The starting design is a 64-residue minibinder that rests its first and third helices against the target, a metal-dependent hydrolase of the endonuclease/exonuclease/phosphatase family from Bacillaceae.

Target sequence: MKVSVMTFNIHHGRGTDRRLDLNRIAEMIRKSNADLIGLNEVDRFFSKRSMYRDQISWLAEQLQMEYAFSPSITLKSKNSETARQYGNALLSKFKILKNKSTHIHSSSKFREGRSILETVIEIDSQPLQVLVTHISFNPSSRRKQIQHILKFVELNPLPTVVMGDWNMNPGSKSWRTVAKIMHDVWNISGEDRGFTYPSYRPRKRLDYLFISEDIKVIDTEVVDFMPEASDHLPVLAKLELSTL

Starting design: MDEIVILLRLEDFLKYLVFNNPNITKEEMKKEAKKFLKKQGVSEKEQKVFLEYVESFWDFFVGN

Here is the predicted structure of the unmutated complex.
Amino acid sequence: MKVSVMTFNIHHGRGTDRRLDLNRIAEMIRKSNADLIGLNEVDRFFSKRSMYRDQISWLAEQLQMEYAFSPSITLKSKNSETARQYGNALLSKFKILKNKSTHIHSSSKFREGRSILETVIEIDSQPLQVLVTHISFNPSSRRKQIQHILKFVELNPLPTVVMGDWNMNPGSKSWRTVAKIMHDVWNISGEDRGFTYPSYRPRKRLDYLFISEDIKVIDTEVVDFMPEASDHLPVLAKLELSTL
Amino acid sequence: MDEIVILLRLEDFLKYLVFNNPNITKEEMKKEAKKFLKKQGVSEKEQKVFLEYVESFWDFFVGN
Repeated sequence: MKVSVMTFNIHHGRGTDRRLDLNRIAEMIRKSNADLIGLNEVDRFFSKRSMYRDQISWLAEQLQMEYAFSPSITLKSKNSETARQYGNALLSKFKILKNKSTHIHSSSKFREGRSILETVIEIDSQPLQVLVTHISFNPSSRRKQIQHILKFVELNPLPTVVMGDWNMNPGSKSWRTVAKIMHDVWNISGEDRGFTYPSYRPRKRLDYLFISEDIKVIDTEVVDFMPEASDHLPVLAKLELSTL
Repeated sequence: MDEIVILLRLEDFLKYLVFNNPNITKEEMKKEAKKFLKKQGVSEKEQKVFLEYVESFWDFFVGN
């Protein structure tokens, strides 16, 4: 059973040309034929920077997909009952069976808003766990995020994909910690360095898909045909799930 | 202004600095970050927490 999965930090829809244009994000997703898309830096009514738009709802409508959203930051609006939110999202061609947002507590120094989107997707009557994360630079928050993800995977022995902007280098301590439990898709099938950032002159691999051992990698690529769409490039992986 | 919003703006600013100044030093980055935070209305006392974040950003994003 084959499924295409993409991770894409969309920078609240603002490209390297400083233009806010969600059509470019939708086009990159559509032309890639991805089935599941993990998104980072998604705004829902958040601020003027994204014109107070509901980005995930609009993308889901344009792509005719279901969605889930995990707010990392929630702010109160003075003139509306609609919350102003920023966070992680999933777009899915498949039915989303479960959808949970876990907020990771940082140290007392910061009220840093990081969350993990935890979903279960139904593909041909088989469950797939799909997590979307955006890893902090703050050491305490970073450790807690990684510990939560790995504990979740160990306690829930289903096929699992964890994807997002990990803000780490390949082979770093954080990478090695995750790699003990899960497999880096790029490390299995990538043919080059897999740089995703900055999109117009890629020099760092910050965006990763990690998979459980029961998932196979068919192919992977960095999607680079429209580098102006965001300051990150998407990573696309074609995966094969075990038949049960 | 909410501390989290300032942090998001700071992160964007730091990424901008690195790409436009590839030879920037840690001390130069801290100096530019202090100027940025002052423009955001962050007092010198309040800056300490954000400058700790700048240190972490440097270690993971720029340094070894």

On the binder's first helix, Ile4 and Leu8 meet the target's Ile73, and Glu11 forms a salt bridge with its Arg114. The third helix lays mostly aromatic side chains against the target's Phe110 and Phe137. All structures and binding effects described here are computed, and none of these binders has been made or assayed.

The first round changes glutamate 52 to aspartate, and predicted binding stays about the same. Neither side chain makes a lasting contact with the target from this spot on the third helix, so shortening the acid has little to disturb. The change is dropped.

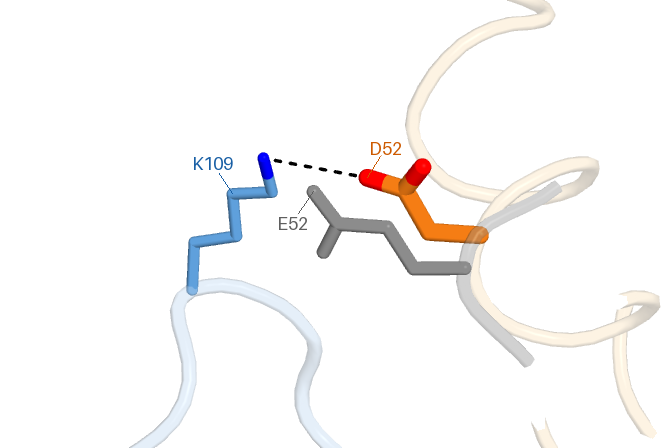
Glutamate 52 to aspartate near the target's Lys109, with the old side chain in gray, the new one in orange and target residues in blue. Dashes in these pictures mark polar contacts in a single prediction; the text counts only contacts that most of the models share.

Next, tyrosine 53 to phenylalanine leaves the modelled interface about as good as before. Without its hydroxyl, this third-helix ring still touches the target's Phe137 but loses Phe110. The hydroxyl appears dispensable here, though removing it gains nothing, and tyrosine stays.

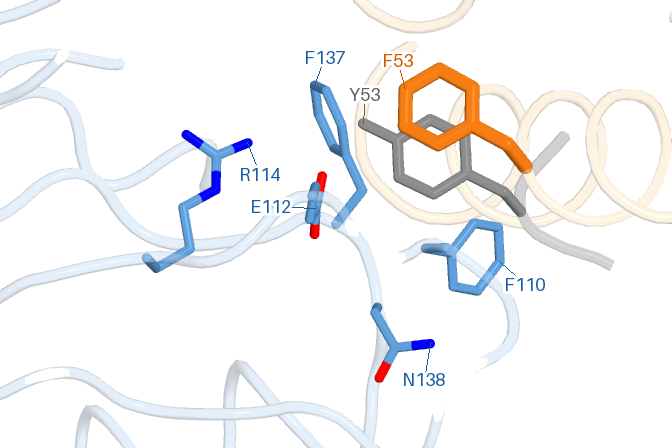
Tyrosine 53 to phenylalanine, with the target's Phe110, Glu112 and Phe137.

Leucine 7 to phenylalanine, on the first helix, also has little predicted effect. The leucine lies against the target's Phe110 and Glu112, while the ring keeps only Phe110. Nearby, the binder's Glu3 and Glu52 gain contacts as its Phe50 and Tyr53 lose some. The extra bulk seems only to redistribute the packing, and the starting design remains the best design so far.

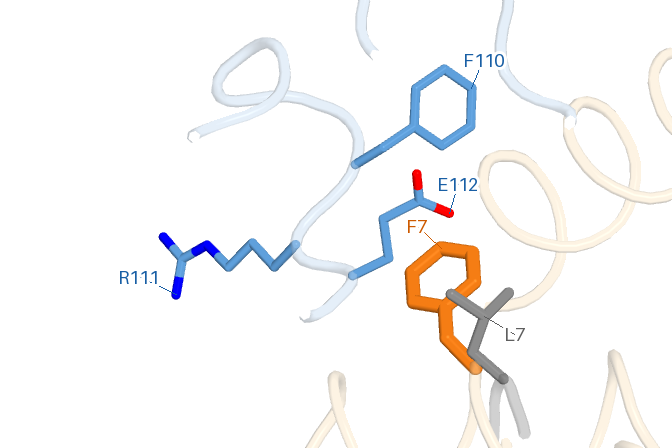
Leucine 7 to phenylalanine, with the target's Phe110, Arg111 and Glu112.

Isoleucine 4 to glutamate is predicted to strengthen binding. Near the start of the first helix, isoleucine touches only the target's Ile73, whereas glutamate keeps that contact and reaches Arg111 and Glu112. The binder's Tyr53 also gains a hydrogen bond to the target's Glu112. A longer side chain with a polar tip probably suits this border between a hydrophobic patch and a charged loop, although no salt bridge from Glu4 appears. This becomes the best design so far.

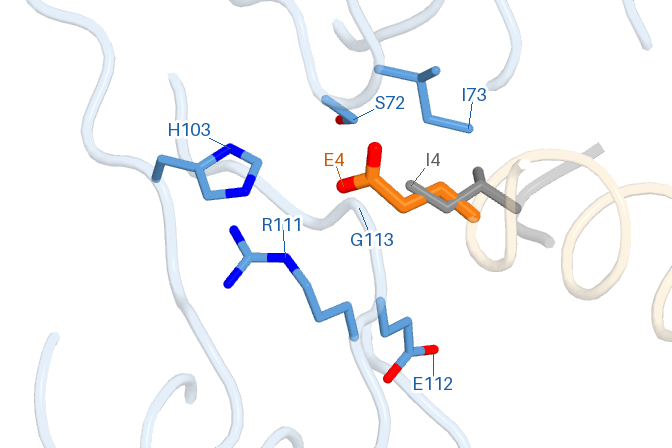
Isoleucine 4 to glutamate, with the target's Ile73, Arg111 and Glu112.

The following round pairs glutamate 11 to lysine with tyrosine 53 to phenylalanine, and predicted binding hardly moves. Position 11 trades its salt bridge with the target's Arg114 for a like-charge approach, but is no longer an acid beside the target's Glu112. Phe53 keeps the target's Phe110 and Phe137 while giving up the tyrosine's hydrogen bonds. New salt bridges from the binder's Lys15 to the target's Glu41 and Asp231 may offset the losses. Neither change is kept.

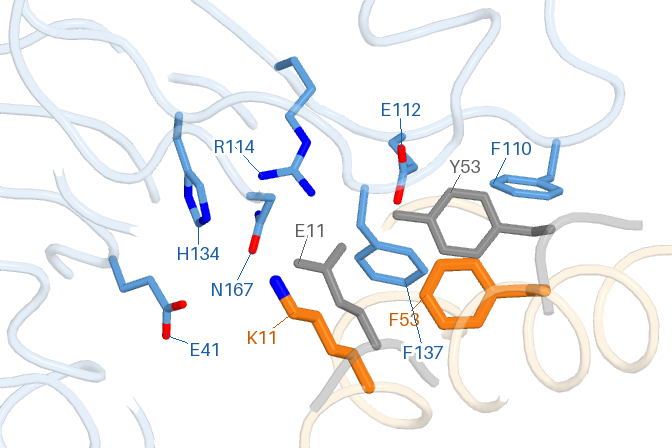
Glutamate 11 to lysine and tyrosine 53 to phenylalanine, with the target's Glu41, Phe110, Glu112, Arg114 and Phe137.

Made alone, glutamate 11 to lysine again leaves the modelled interface roughly level. The lysine leaves the target's Phe137 and sits close to Arg114, but now forms a salt bridge with Glu41. With both acidic and basic groups nearby, this part of the target seems to accommodate either charge. Glutamate stays.

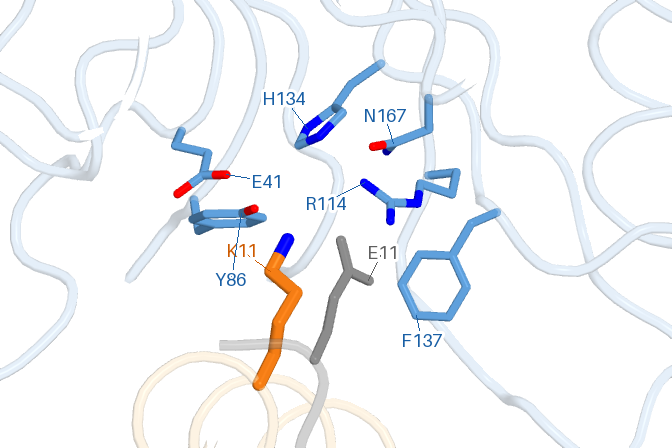
Glutamate 11 to lysine, with the target's Glu41, Arg114 and Phe137.

With glutamate 11 to tyrosine, the modelled interface deteriorates. The ring touches the target's Phe137, as glutamate does, but the salt bridge to Arg114 goes and the ring finds no polar partner in its place. Since lysine is tolerated, the likely problem is a bulky, uncharged group in a charged pocket. The change is discarded.

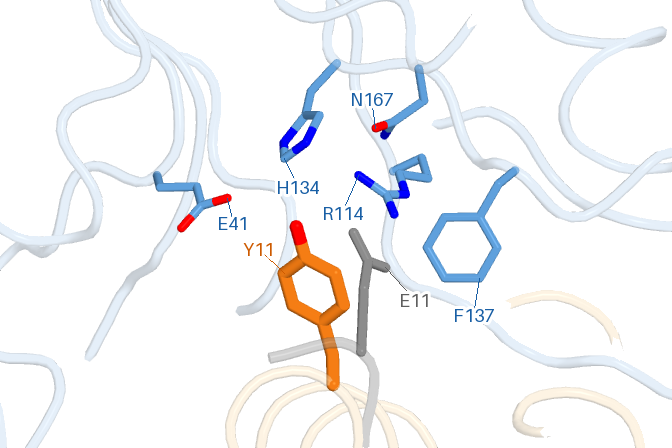
Glutamate 11 to tyrosine, with the target's Glu41, Arg114 and Phe137.

Combining glutamate 4 to leucine with glutamate 11 to aspartate is predicted to weaken binding sharply. The binder can no longer be placed reliably on the target, so there are no new contacts to interpret. Leucine removes the polar tip near the target's Arg111, and aspartate shortens the reach toward its Arg114, but either or both could be responsible. Both glutamates are retained.

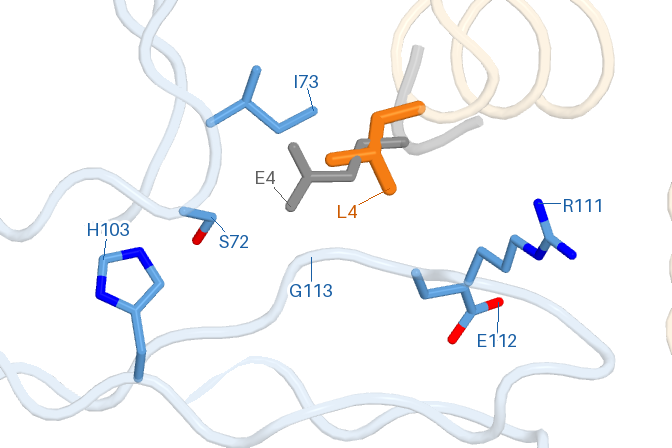
Glutamate 4 to leucine, with the target's Ile73, Arg111 and Glu112.

Valine 62 to serine makes no appreciable difference to predicted binding. This position, late in the third helix, does not engage the target with either side chain. Contacts elsewhere shift, including a new salt bridge from the binder's Glu4 to the target's Arg111, with no net benefit. Valine stays.

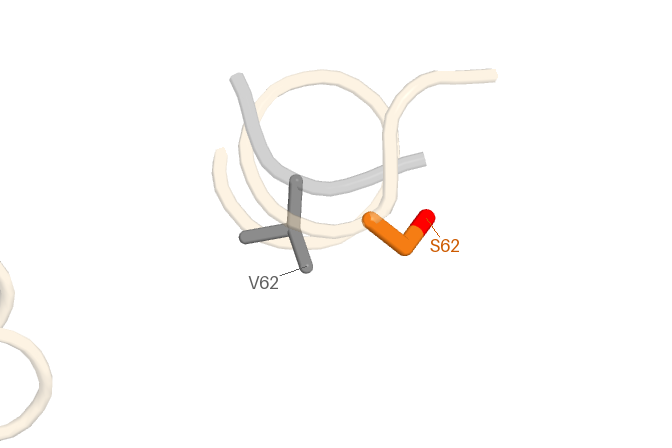
Valine 62 to serine, with no target residue near enough to draw.

Aspartate 12 to leucine, together with phenylalanine 60 to lysine, is predicted to diminish binding. On the first helix, the aspartate only grazes the target's His11, and leucine makes similarly faint contact with a polar cluster of His11, His12, Glu41 and Arg49. On the third, lysine keeps the ring's contacts with the target's Phe137 and Arg142 but brings a positive charge up to that arginine. Either mismatch could explain the loss, and the pair is dropped.

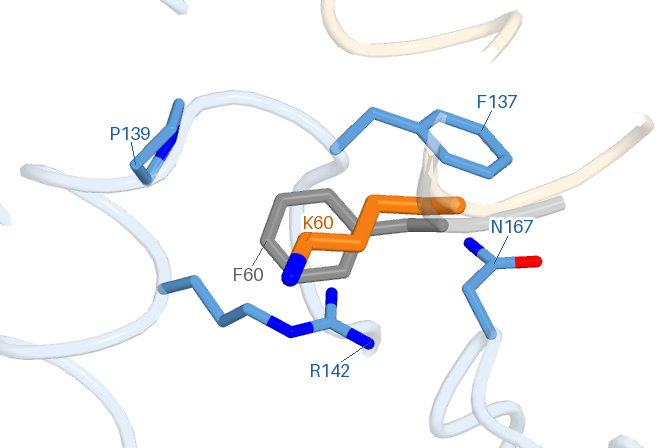
Phenylalanine 60 to lysine, with the target's Phe137, Pro139 and Arg142.

Tyrosine 16 to aspartate with serine 56 to isoleucine is predicted to boost binding greatly. The tyrosine has no stable partner, whereas aspartate forms salt bridges from the first helix to the target's Arg14 and Arg18. On the third helix, serine touches the target's Pro139, while isoleucine settles against Phe110, Phe137 and Asn138.

An acid facing arginines and a hydrophobic group between aromatic rings are both plausible gains, and their shares cannot be separated. The binder's Glu3 also gains a hydrogen bond to the backbone of the target's Arg111, while its Glu11 loses the salt bridge to the target's Arg114. Both changes join Glu4 in the best design so far.

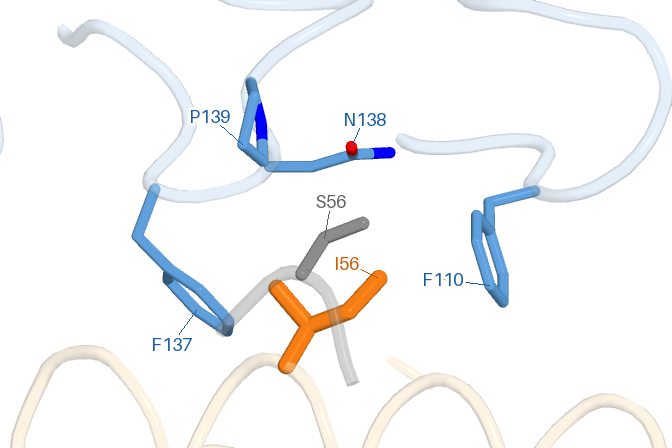
Serine 56 to isoleucine, with the target's Phe110, Phe137, Asn138 and Pro139.

After glutamate 3 to proline and phenylalanine 19 to glutamine, predicted binding is essentially unchanged. Proline gives up the hydrogen bond and packing with the target's Arg111. At the other end of the first helix, glutamine preserves the contact with the target's Tyr200 and adds a hydrogen bond to the backbone of its Thr16. These effects may cancel, or both may be small. Neither change is carried forward.

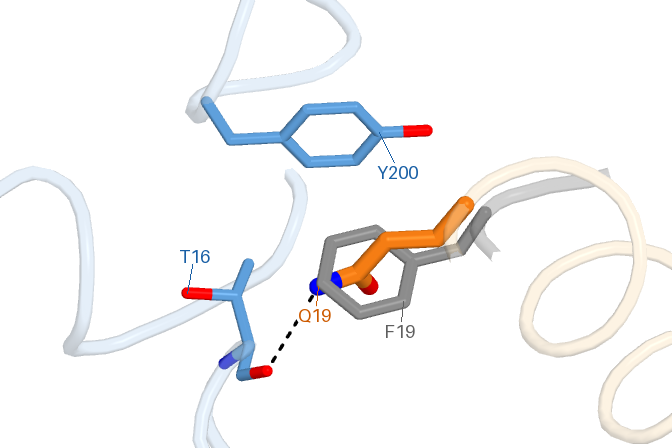
Phenylalanine 19 to glutamine, with the target's Thr16 and Tyr200.

Asparagine 64 to glutamine leaves the modelled interface much as it is. This terminal loop residue has no persistent contact with the target in either form, so the longer amide offers nothing and is not adopted.

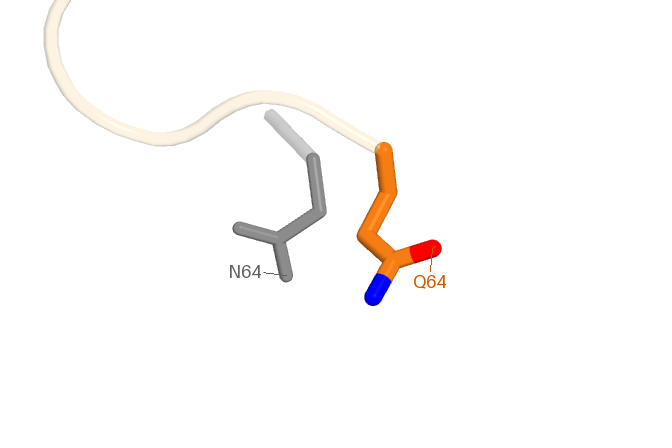
Asparagine 64 to glutamine, with no target residue within drawing range.

Glutamate 3 to glycine is predicted to weaken binding. Glycine only brushes the target's Arg111, and the hydrogen bond to that backbone disappears. Farther along the helix, the binder's Asp12 loses the target's His11 and Arg14 and pairs with Arg49 instead. Proline also gives up Arg111, with no net cost in its paired round, so this wider rearrangement may matter more than the local loss. Glu3 stays.

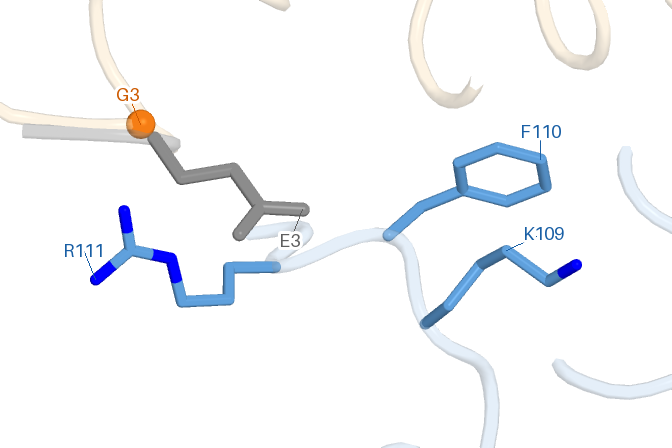
Glutamate 3 to glycine, with the target's Lys109, Phe110 and Arg111.

Isoleucine 56 to leucine has a negligible effect on predicted binding. Leucine meets the same target residues, Phe110, Phe137 and Asn138, which suggests that hydrophobic bulk matters more here than the branching pattern. The salt bridge from the binder's Asp12 to the target's Arg14 is lost without evident cost. Isoleucine is retained.

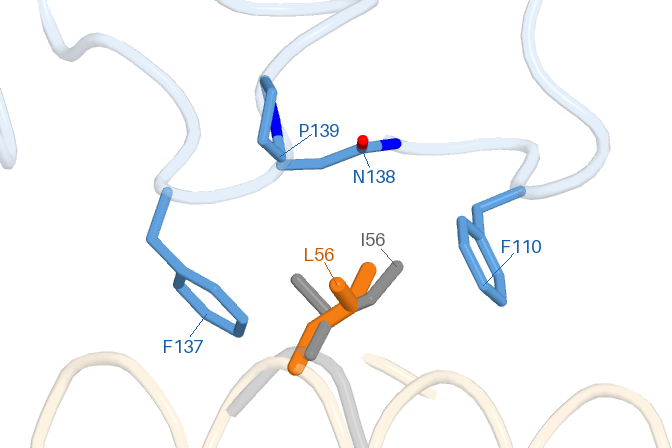
Isoleucine 56 to leucine, with the target's Phe110, Phe137 and Asn138.

When aspartate 12 to glutamate accompanies phenylalanine 60 to isoleucine, the modelled interface deteriorates badly. Glu12 keeps the hydrogen bond to the target's His11, but both it and the binder's Asp16 are left without salt bridges to the target's Arg14. Ile60 still touches the target's Phe137, Asn167 and Leu206, yet loses Met168 and the backbone hydrogen bond to Lys204. Both helices seem to lose some grip, so neither change can be singled out, and both are discarded.

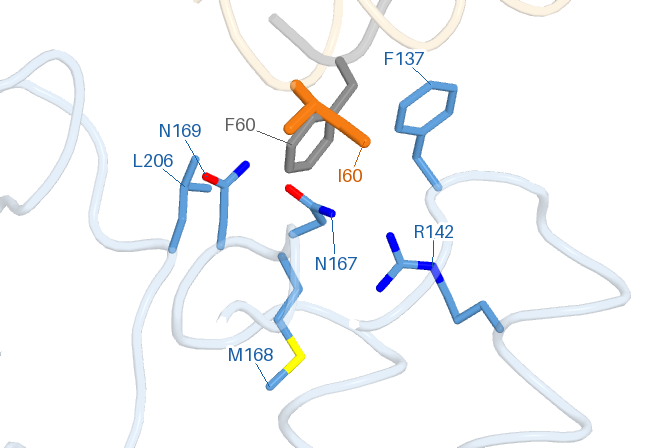
Phenylalanine 60 to isoleucine, with the target's Phe137, Asn167, Met168 and Leu206.

Glutamate 3 to leucine is predicted to diminish binding. Leucine cannot make the side-chain hydrogen bond to the backbone of the target's Arg111 and finds no other contact. As with glycine, the binder's Asp12 leaves the target's His11 and Arg14, and here its Leu8 also loses the target's Ile73. A shift of the first helix is a plausible shared cause, one the proline variant may largely avoid. The change is dropped.

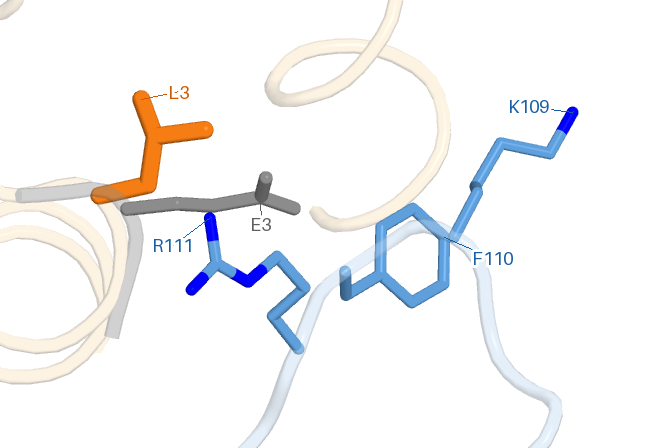
Glutamate 3 to leucine, with the target's Lys109, Phe110 and Arg111.

Phenylalanine 60 to leucine plus phenylalanine 61 to leucine leaves predicted binding about level. Leu60 loses the target's Met168 but keeps Phe137, Asn167, Leu206 and, unlike isoleucine, the backbone hydrogen bond to Lys204. Leu61 retains the target's Phe137 and Tyr197, adding Leu206 and a backbone hydrogen bond to Arg203. The end of this helix apparently does not need aromatic rings, but the leucines bring no advantage and are not kept.

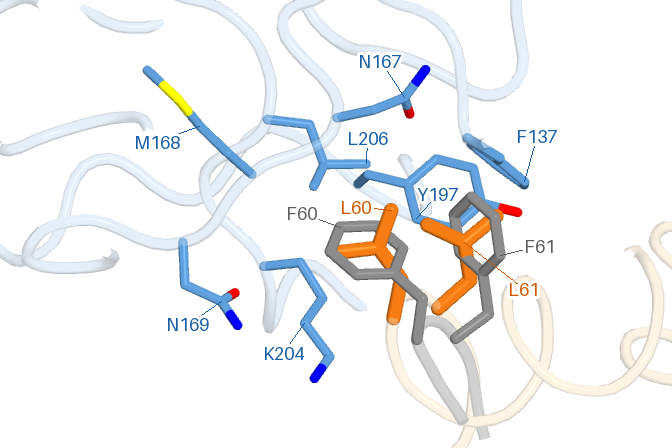
Phenylalanines 60 and 61 to leucine, with the target's Phe137, Asn167, Tyr197, Lys204 and Leu206.

The best design overall carries isoleucine 4 to glutamate, tyrosine 16 to aspartate and serine 56 to isoleucine. Its interface is modelled with confidence, and it is predicted to bind far more strongly than the starting design.

Final design: MDEEVILLRLEDFLKDLVFNNPNITKEEMKKEAKKFLKKQGVSEKEQKVFLEYVEIFWDFFVGN

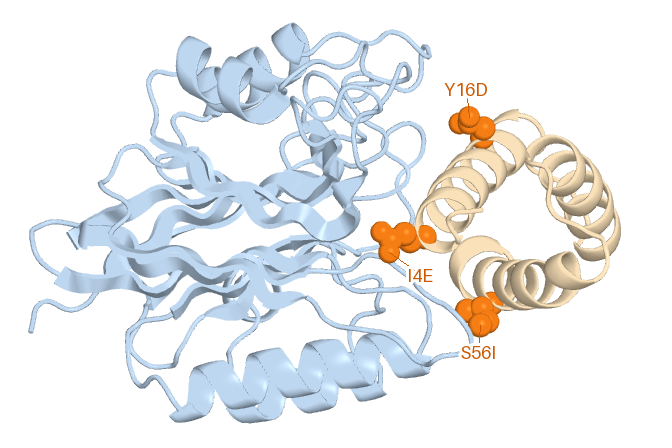
The whole final complex, with the target in pale blue, the binder in pale orange and the side chains that differ from the start as orange spheres.

The predictions favor a hydrophobic third helix over the target's Phe110 and Phe137, carried by binder positions 49, 53, 56, 57, 60 and 61. Position 53 accepts tyrosine or phenylalanine, 56 isoleucine or leucine, and 60 and 61 phenylalanines or a pair of leucines. On the first helix, Leu8 covers the target's Phe46, Ile73 and Tyr86 in the best design, though no alternative has been tried there.

Around that core, the predictions favor acids on the first helix: glutamates at 3 and 4 by the target's Arg111 loop, aspartate at 12 by its His11 and Arg14, and aspartate at 16 facing its Arg14 and Arg18. Position 11 takes glutamate or lysine. They argue against tyrosine at 11 and glycine or leucine at 3. Leucine at 4 with aspartate at 11, leucine at 12 with lysine at 60, and glutamate at 12 with isoleucine at 60 are also disfavored, though only as pairs. The changes tried at 52, 62 and 64 offer no predicted gain.